The target is a CopY family transcriptional repressor from Gammaproteobacteria.

Target sequence: MKLGELEKLLLNYLWRVKIANAKQAHLHFEKIRGGTLNTIQSTLDRLYKKGLLSRKKCSHAFAYSPAIERKELLGSLITDITQELAKNDSEAVLEAFVDISSQLDPLSLQRLEDLIASRKNEIIKKDD

Starting nanobody, numbered sequentially along the chain: EVQLVESGGGLVQAGGSLRLSCVASGIDIEGLLLAWYRQPPGNERDWVATILDTLTKYADSVKGRFTVSRDNAKNTLYLQMNSLEPEDTATYYCWDDYNDIWGQGTLVTVSS

The predicted pose of the binder on its target:
Amino acid sequence: MKLGELEKLLLNYLWRVKIANAKQAHLHFEKIRGGTLNTIQSTLDRLYKKGLLSRKKCSHAFAYSPAIERKELLGSLITDITQELAKNDSEAVLEAFVDISSQLDPLSLQRLEDLIASRKNEIIKKDD
Amino acid sequence: EVQLVESGGGLVQAGGSLRLSCVASGIDIEGLLLAWYRQPPGNERDWVATILDTLTKYADSVKGRFTVSRDNAKNTLYLQMNSLEPEDTATYYCWDDYNDIWGQGTLVTVSS
Repeated sequence: MKLGELEKLLLNYLWRVKIANAKQAHLHFEKIRGGTLNTIQSTLDRLYKKGLLSRKKCSHAFAYSPAIERKELLGSLITDITQELAKNDSEAVLEAFVDISSQLDPLSLQRLEDLIASRKNEIIKKDD
Repeated sequence: EVQLVESGGGLVQAGGSLRLSCVASGIDIEGLLLAWYRQPPGNERDWVATILDTLTKYADSVKGRFTVSRDNAKNTLYLQMNSLEPEDTATYYCWDDYNDIWGQGTLVTVSS
């Protein structure tokens, strides 16, 4: 799945605000990057057709909400890349993930370690 | 010069209720997308509720217990919190999407 720059920005916006119509999204992005309401509307419609947003008709316009959470989309994209480029070489994927996390900020490695510990505890409890 | 000021926080027993207010100045809230967030002690800020005109959306953890509303004549956003639990203990902030500004926060403490 390929996402354009504005599609990514709108997804991040909707993950933050949880529900918006094209007018509210346009007001938000007009002051940051400019652009037209028509461009925002067509981009929201594309995201809806891609299954990344849901929508509900309210009065005179659609209100859009995320249909998929950020974590779910990231997992799908990582899975696609892993299957196409790494051929299920999990060690290569893990090494790349650690390297990227180290470059982002010093606390990312600690967060990764904490997440691993939590997941191991959940697996142990489930088996009991 | 846009400001948001939260109030109505305090100490309340589990099962109790509180009503938070967020008074806006320097901007008319009518037509704005507004939200409530909360930051539990020692934790990151969590989304609670969003309101846009008549549309509302709530975090799963507060659905059925919290109600967001607004009074445009008083330029005030409200959060009615019922059936409070100790896990609701946090500093509550209102947020204005258009100006990307936060209030100073109001502390809610729910005791057992």

All structures and binding effects here are model predictions, and experiments might show something different.

## Candidate 1

Changing Leu55 to Asp in the binder's CDR2 is predicted to be beneficial. The starting nanobody has no reliable docked position, whereas Asp55 lies against target Ile19 and forms a salt bridge with target Lys56. That charge pairing may help settle the loop. This candidate becomes the reference.

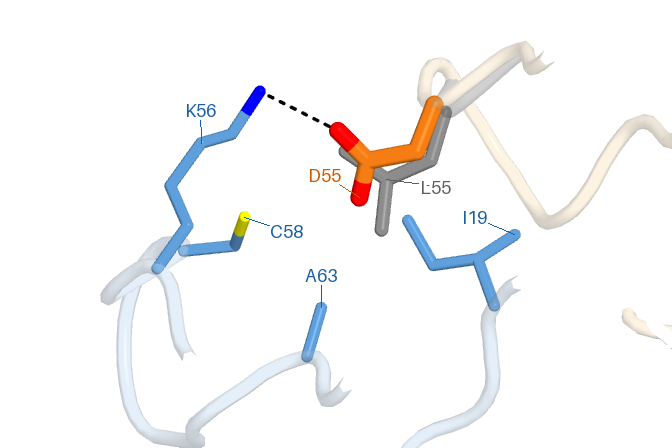
Leu55 to Asp, with the old side chain gray, the new one orange, and target Ile19, Lys56, Cys58 and Ala63 blue. Here and below, any dashes link polar atoms that lie close in one sampled model; the text goes by what most predictions agree on, which may be fewer bonds.

## Candidate 2

Gly31 to Gln, in CDR1, is predicted to be neutral. Both residues hydrogen bond to target Gln24 through their backbone, and the added side chain finds no partner. Gly31 stays.

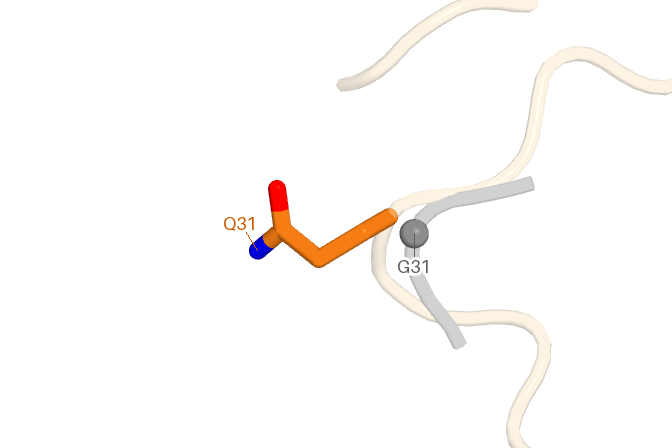
Gly31 to Gln, with no target residue near enough to draw.

## Candidate 3

In CDR3, Tyr98 to Phe has a neutral predicted effect. The ring still rests on target Leu27 and the backbone still bonds to target Lys31, although packing against that lysine is lost. The hydroxyl seems dispensable, but the reference keeps Tyr98.

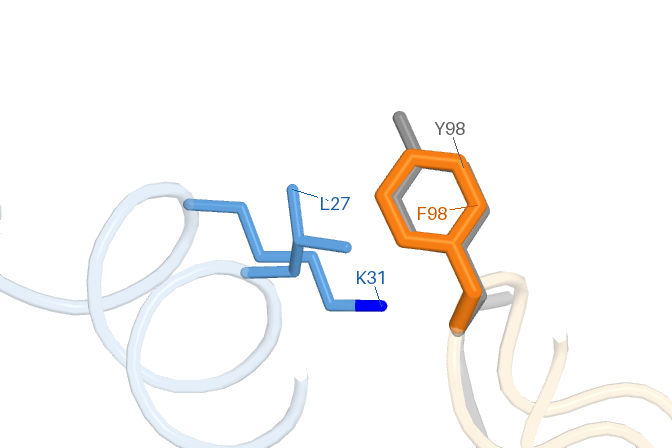
Tyr98 to Phe beside target Leu27 and Lys31.

## Candidate 4

For Asp97 to Asn with Asn99 to Ser, both in CDR3, the predicted effect is strongly positive. Asp97 engaged only target Tyr13. Asn97 keeps that contact, hydrogen bonds to target Gln24, including its backbone, and uses its own backbone to bond to target His28. Ser99, like Asn99, only grazes target Lys31.

Elsewhere, binder Leu33 gains packing and a backbone bond with target Gln24, and binder Tyr37 settles against target Arg16, while binder Leu52 and Asp55 leave target Gln24 and Ile19, respectively. An amide can donate hydrogen bonds that a carboxylate cannot, which makes Asn97 a plausible cause, though it is not tested alone. Both substitutions enter the reference.

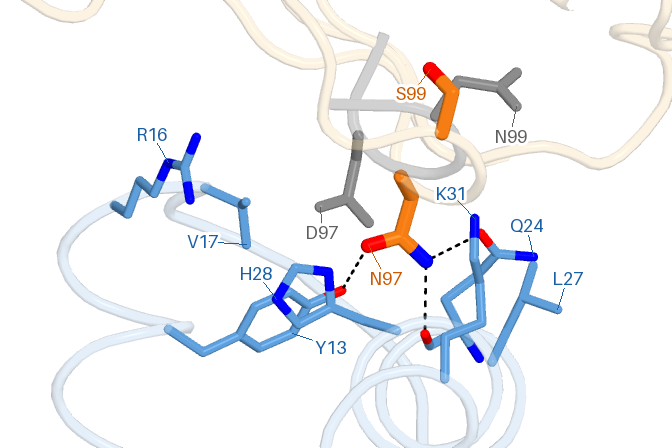
Asp97 to Asn and Asn99 to Ser near target Tyr13, Gln24, His28 and Lys31.

## Candidate 5

Leu33 to Gly in CDR1, combined with Leu52 to Tyr, is predicted to be strongly deleterious. No convincing complex remains. Leu33 covered target Val17, Ala20 and Gln24, and Leu52 covered target Ala20 and Asn21. Glycine would strip away a hydrophobic contact while tyrosine adds bulk next door, and either could be responsible.

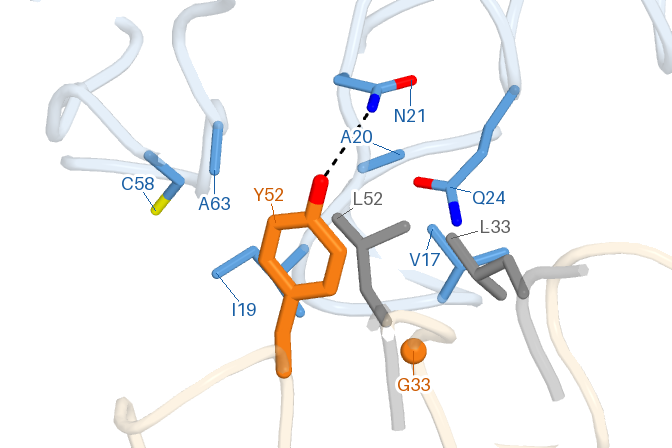
Leu33 to Gly and Leu52 to Tyr around target Val17, Ala20, Asn21 and Gln24.

## Candidate 6

Leu33 to Met alone has a large negative predicted effect. Methionine keeps the same target partners, and binder Leu52 regains target Gln24. However, binder Tyr37 loses its packing on target Arg16, and binder Lys57 its hydrogen bond to target Ser65. These shifts explain the drop only partly, but the site may need leucine's branched shape as well as its hydrophobicity.

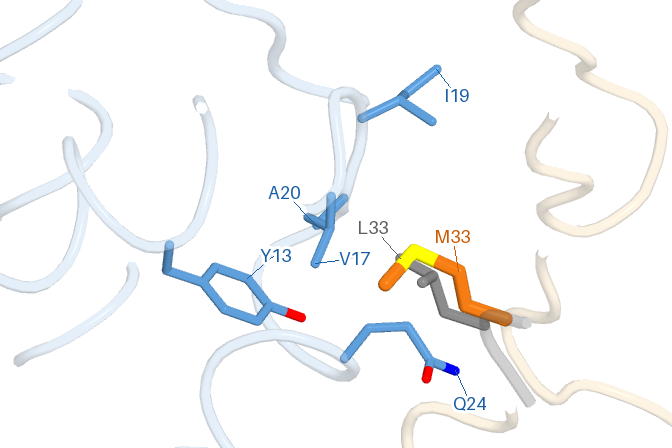
Leu33 to Met facing target Val17, Ala20 and Gln24.

## Candidate 7

Pairing Leu33 to Ser with Lys57 to Asn in CDR2 is predicted to be highly deleterious, leaving the binding mode uncertain. Serine would cover little of leucine's patch, and asparagine may be too short to replace a lysine that lies along target Lys18 and Ile19 and reaches target Ser65.

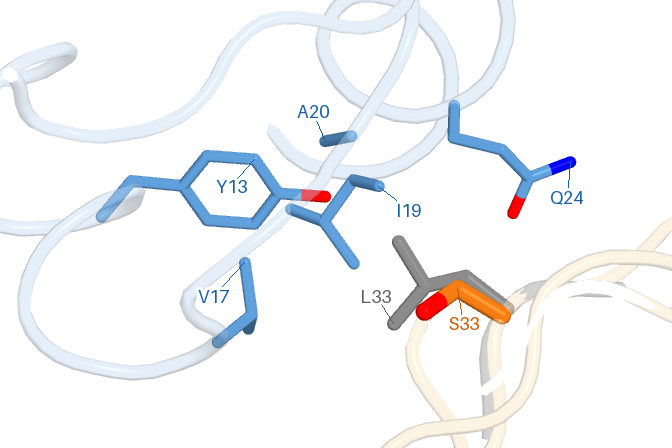
Leu33 to Ser, overlaid on the reference pose, near target Val17, Ala20 and Gln24.

## Candidate 8

With Leu33 to Phe, Asn97 to Ser and Tyr98 to Asp, the predicted effect is strongly negative. The nanobody cannot be placed reliably. Phenylalanine may crowd the leucine site, serine could hardly span Asn97's hydrogen bonds, and aspartate puts a charge beside target Leu27. Their contributions cannot be separated.

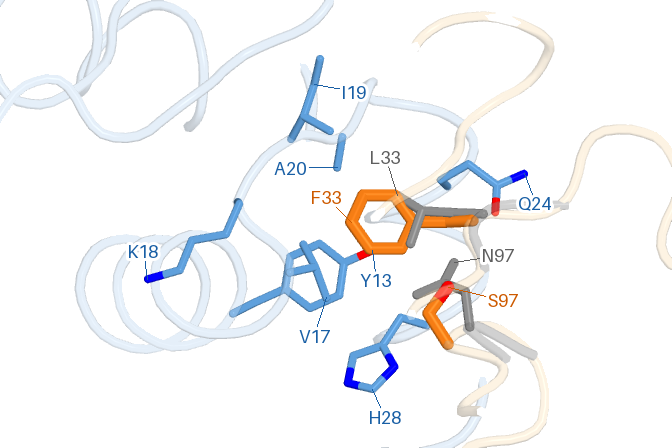
Leu33 to Phe and Asn97 to Ser, overlaid on the reference pose, with target Tyr13, Val17, Gln24 and His28.

## Candidate 9

Leu32 to Pro, Leu52 to Asp and Tyr98 to Trp together are predicted to be very deleterious, and no dependable pose emerges. Leu32 only brushed target Gln24 and Leu27, but proline could distort CDR1. Charge against target Ala20, or a larger ring against target Leu27, might also interfere.

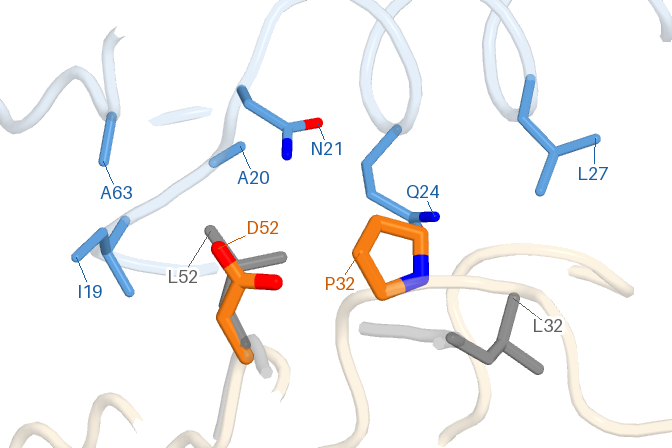
Leu32 to Pro and Leu52 to Asp, overlaid on the reference pose, near target Ala20, Asn21, Gln24 and Leu27.

## Candidate 10

The predicted effect of Thr50 to Ile, in CDR2, is strongly negative, with no well-defined complex. Thr50 packs against target Ile19 and hydrogen bonds to the backbone of target Val17. Isoleucine has no hydroxyl, so it would probably leave that backbone group without a partner.

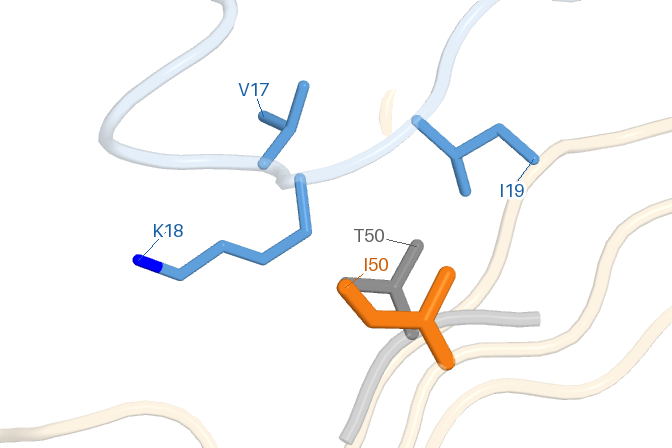
Thr50 to Ile alongside target Val17, Lys18 and Ile19.

## Candidate 11

Gly31 to Val, Tyr98 to Phe and Asp100 to Asn are jointly predicted to be strongly deleterious. The docking becomes unreliable. Phe98 was tolerated earlier, so suspicion falls on the other two: branched valine may strain CDR1, and Asn100 cannot reproduce the salt bridge from CDR3 to target Arg16.

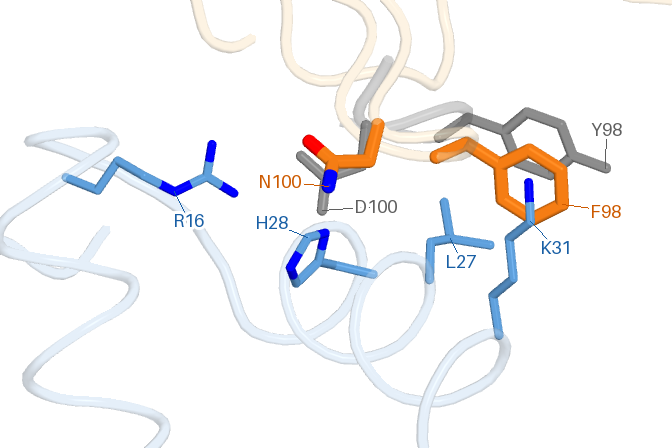
Tyr98 to Phe and Asp100 to Asn with target Arg16, Leu27, His28 and Lys31.

## Candidate 12

Asp55 to Phe with Asp100 to Glu is predicted to be neutral. Phe55 trades a salt bridge for packing on target Ile19, Lys56, Cys58 and Ala63. Glu100 switches its salt bridge from target Arg16 to Lys31 and adds a hydrogen bond to target His28. Binder Tyr37 lets go of target Arg16, and binder Leu33 of target Ala20. Gains and losses may cancel, and the reference is unchanged.

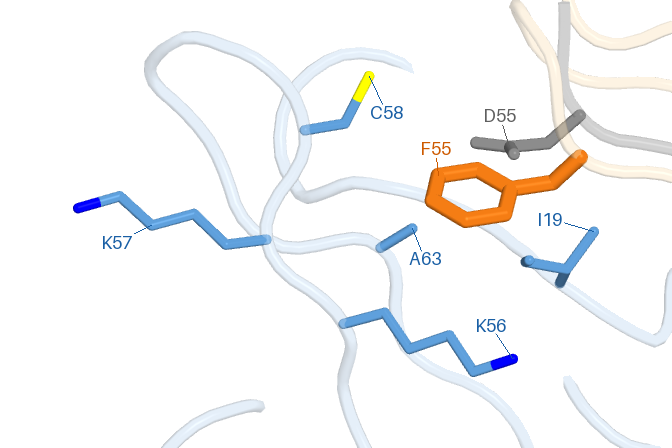
Asp55 to Phe against target Ile19, Lys56, Cys58 and Ala63.

## Candidate 13

On its own, Leu52 to Glu has a strongly negative predicted effect. The model no longer settles on a pose. Target Ala20 and Asn21, where leucine packed, offer no positive charge, so burying a carboxylate there is probably costly.

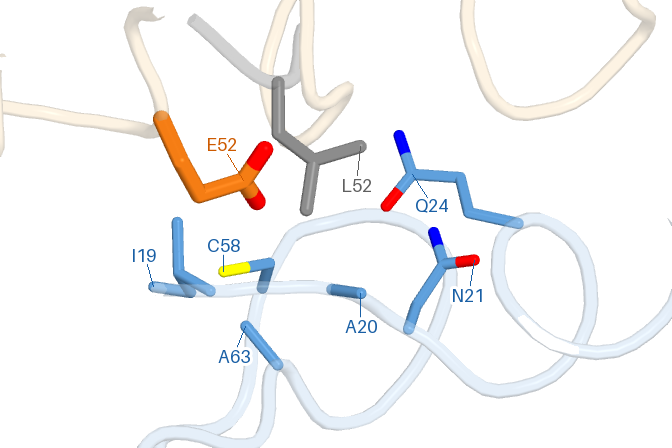
Leu52 to Glu near target Ile19, Ala20, Asn21 and Gln24.

## Candidate 14

For Asp28 to Thr in CDR1, Leu52 to Phe and Asp55 to Tyr, the predicted effect is positive. Phe52 keeps target Ala20 and Asn21 and extends to Ile19 and Gln24. Tyr55 gives up the salt bridge to lie on target Cys58 and Ala63, both in strands, and binder Trp95 gains target His28. Binder position 28 makes no lasting contact either way. Broader aromatic packing is a likely explanation, though no substitution is isolated. All three pass into the new reference.

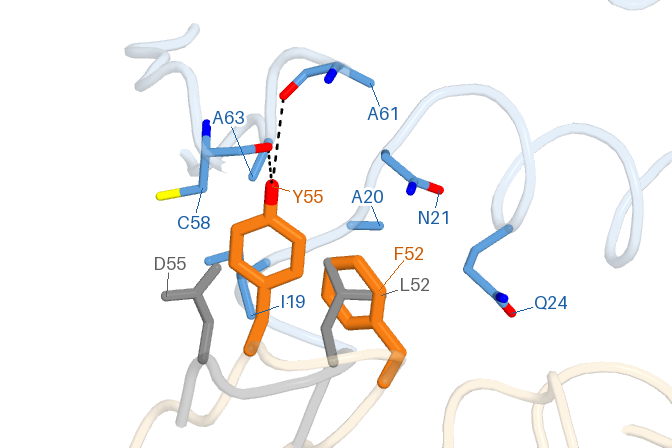
Leu52 to Phe and Asp55 to Tyr over target Ile19, Ala20, Asn21, Gln24, Cys58 and Ala63.

## Candidate 15

Tyr98 to Ile is predicted to be neutral. Isoleucine only skims target Leu27 and Lys31, where tyrosine packed, suggesting that this packing contributes little. Tyr98 is retained.

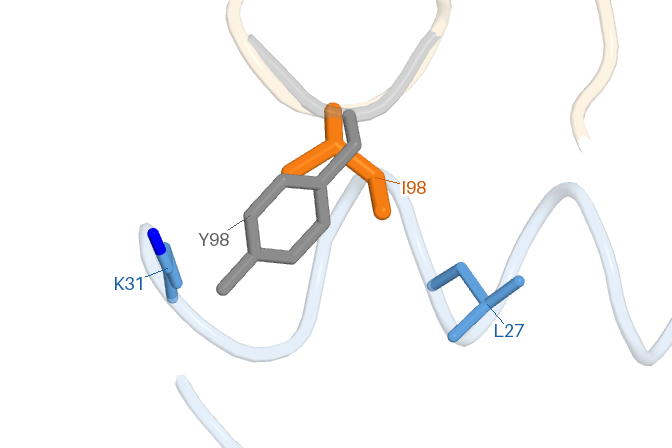
Tyr98 to Ile next to target Leu27 and Lys31.

## Candidate 16

Combining Leu32 to Tyr, Leu33 to Arg and Lys57 to Leu gives a large negative predicted effect and no trustworthy pose. Arginine would bring charge onto target Val17 and Ala20, while Leu57 lacks the amine for bonding to target Ser65 and the Lys18 backbone. The part played by Tyr32 is unclear.

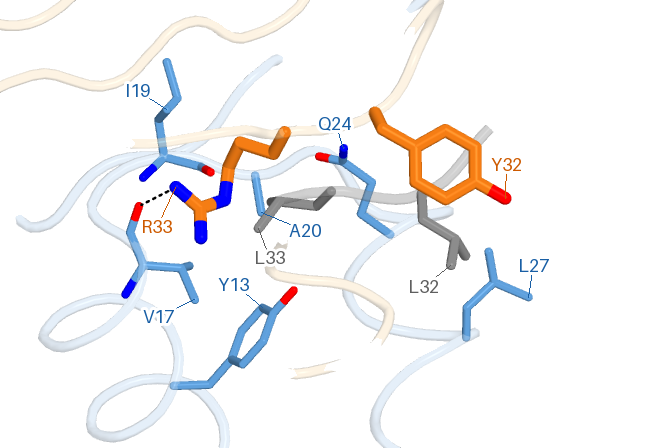
Leu32 to Tyr and Leu33 to Arg near target Val17, Ala20, Gln24 and Leu27.

## Candidate 17

Tyr55 to Leu, Ser99 to Gln and Asp100 to Glu are predicted to be strongly deleterious as a set. Leu55 keeps target Cys58 but loses Ala63, and binder Trp95 loses target Arg16. Yet Glu100 retains the Arg16 salt bridge, Glu100 and Asn97 gain hydrogen bonds to target His28, and Gln99 gains one to target Lys31. Lost packing may outweigh these bonds, but the contacts do not clearly explain so large a drop.

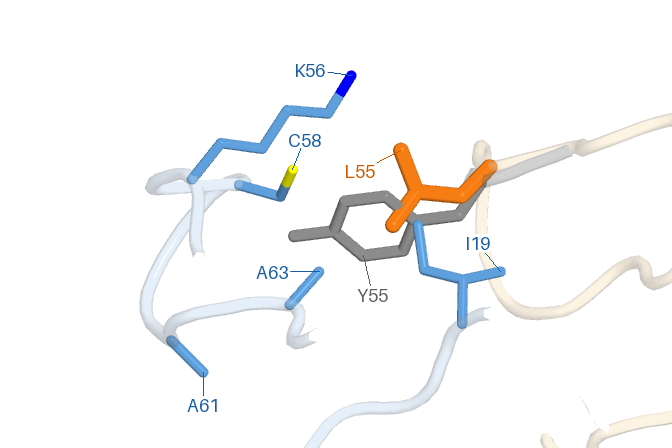
Tyr55 to Leu beside target Cys58 and Ala63.

## Candidate 18

Trp95 to Tyr, in CDR3, is predicted to be highly deleterious. The complex is no longer well determined. Tryptophan spans target Arg16, Val17 and His28, a surface that a single ring probably cannot cover.

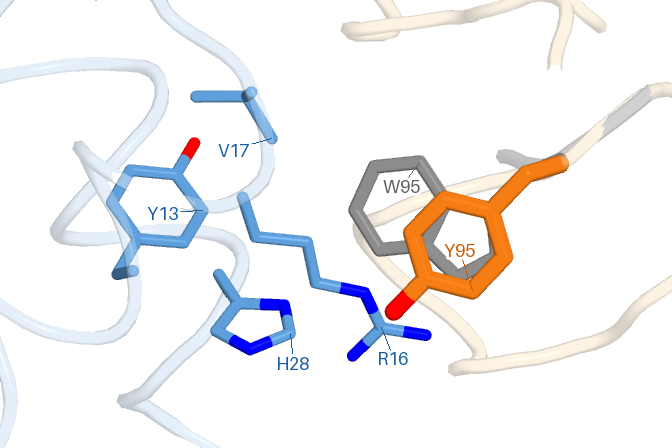
Trp95 to Tyr, overlaid on the reference pose, with target Tyr13, Arg16, Val17 and His28.

## Candidate 19

With Gly31 to Ser, Thr50 to Val and Phe52 to Met, the predicted effect is strongly negative. Ser31 preserves the backbone bond to target Gln24. Val50 loses the hydrogen bond to target Val17 and makes only glancing contact, and Met52 loses target Ile19. Binder Tyr55, Lys57 and Trp95 also shed contacts. Valine is close to threonine in shape, so the result fits a need for the hydroxyl, although Met52 may contribute.

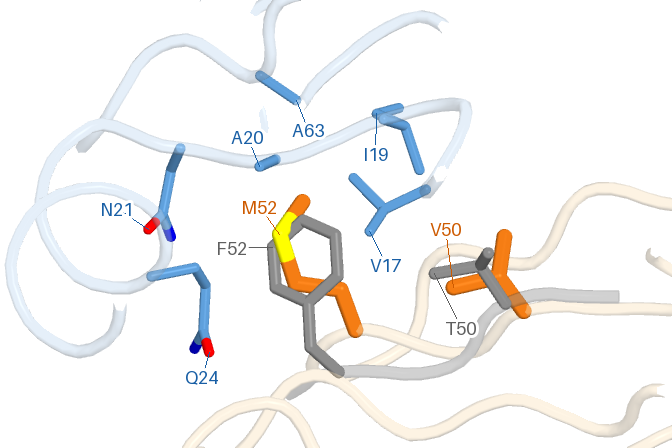
Thr50 to Val and Phe52 to Met around target Val17, Ile19, Ala20 and Asn21.

## What the predictions favor

Candidate 14 is the best design overall, with a confidently modelled interface and a predicted effect far more positive than the start. It carries Thr28, Phe52, Tyr55, Asn97 and Ser99.

Final sequence: EVQLVESGGGLVQAGGSLRLSCVASGITIEGLLLAWYRQPPGNERDWVATIFDTYTKYADSVKGRFTVSRDNAKNTLYLQMNSLEPEDTATYYCWDNYSDIWGQGTLVTVSS

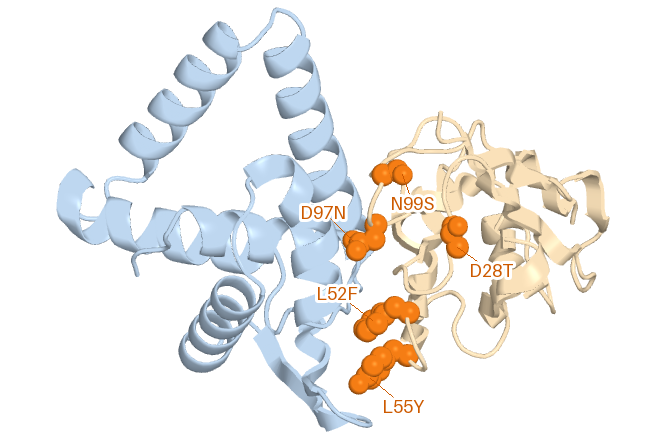
The final complex, with the target pale blue, the binder pale orange and side chains that differ from the start as orange spheres.

The predictions favor close-fitting hydrophobic side chains over the target's Val17 to Gln24 stretch: leucine at binder position 33 and phenylalanine at 52, with tryptophan at 95 bridging target Arg16, Val17 and His28. Polar groups appear to fix this packing in place. Thr50 and Lys57 bond to the target backbone at Val17 and Lys18, Asn97 links target Tyr13, Gln24 and His28, and Asp100 pairs with target Arg16. Framework Tyr37 and Trp47 add contacts with target Arg16 and Lys18.

The edges seem more forgiving. Binder position 55 can use an acid toward target Lys56 or an aromatic ring on target Cys58 and Ala63, position 98 accepts Phe or Ile, and position 31 accepts Gln. The predictions argue against replacing Leu33, even conservatively, putting an acid at 52, removing the Thr50 hydroxyl or shrinking Trp95. Lys57 and the charge at 100 also look worth keeping, though they are removed only alongside other substitutions.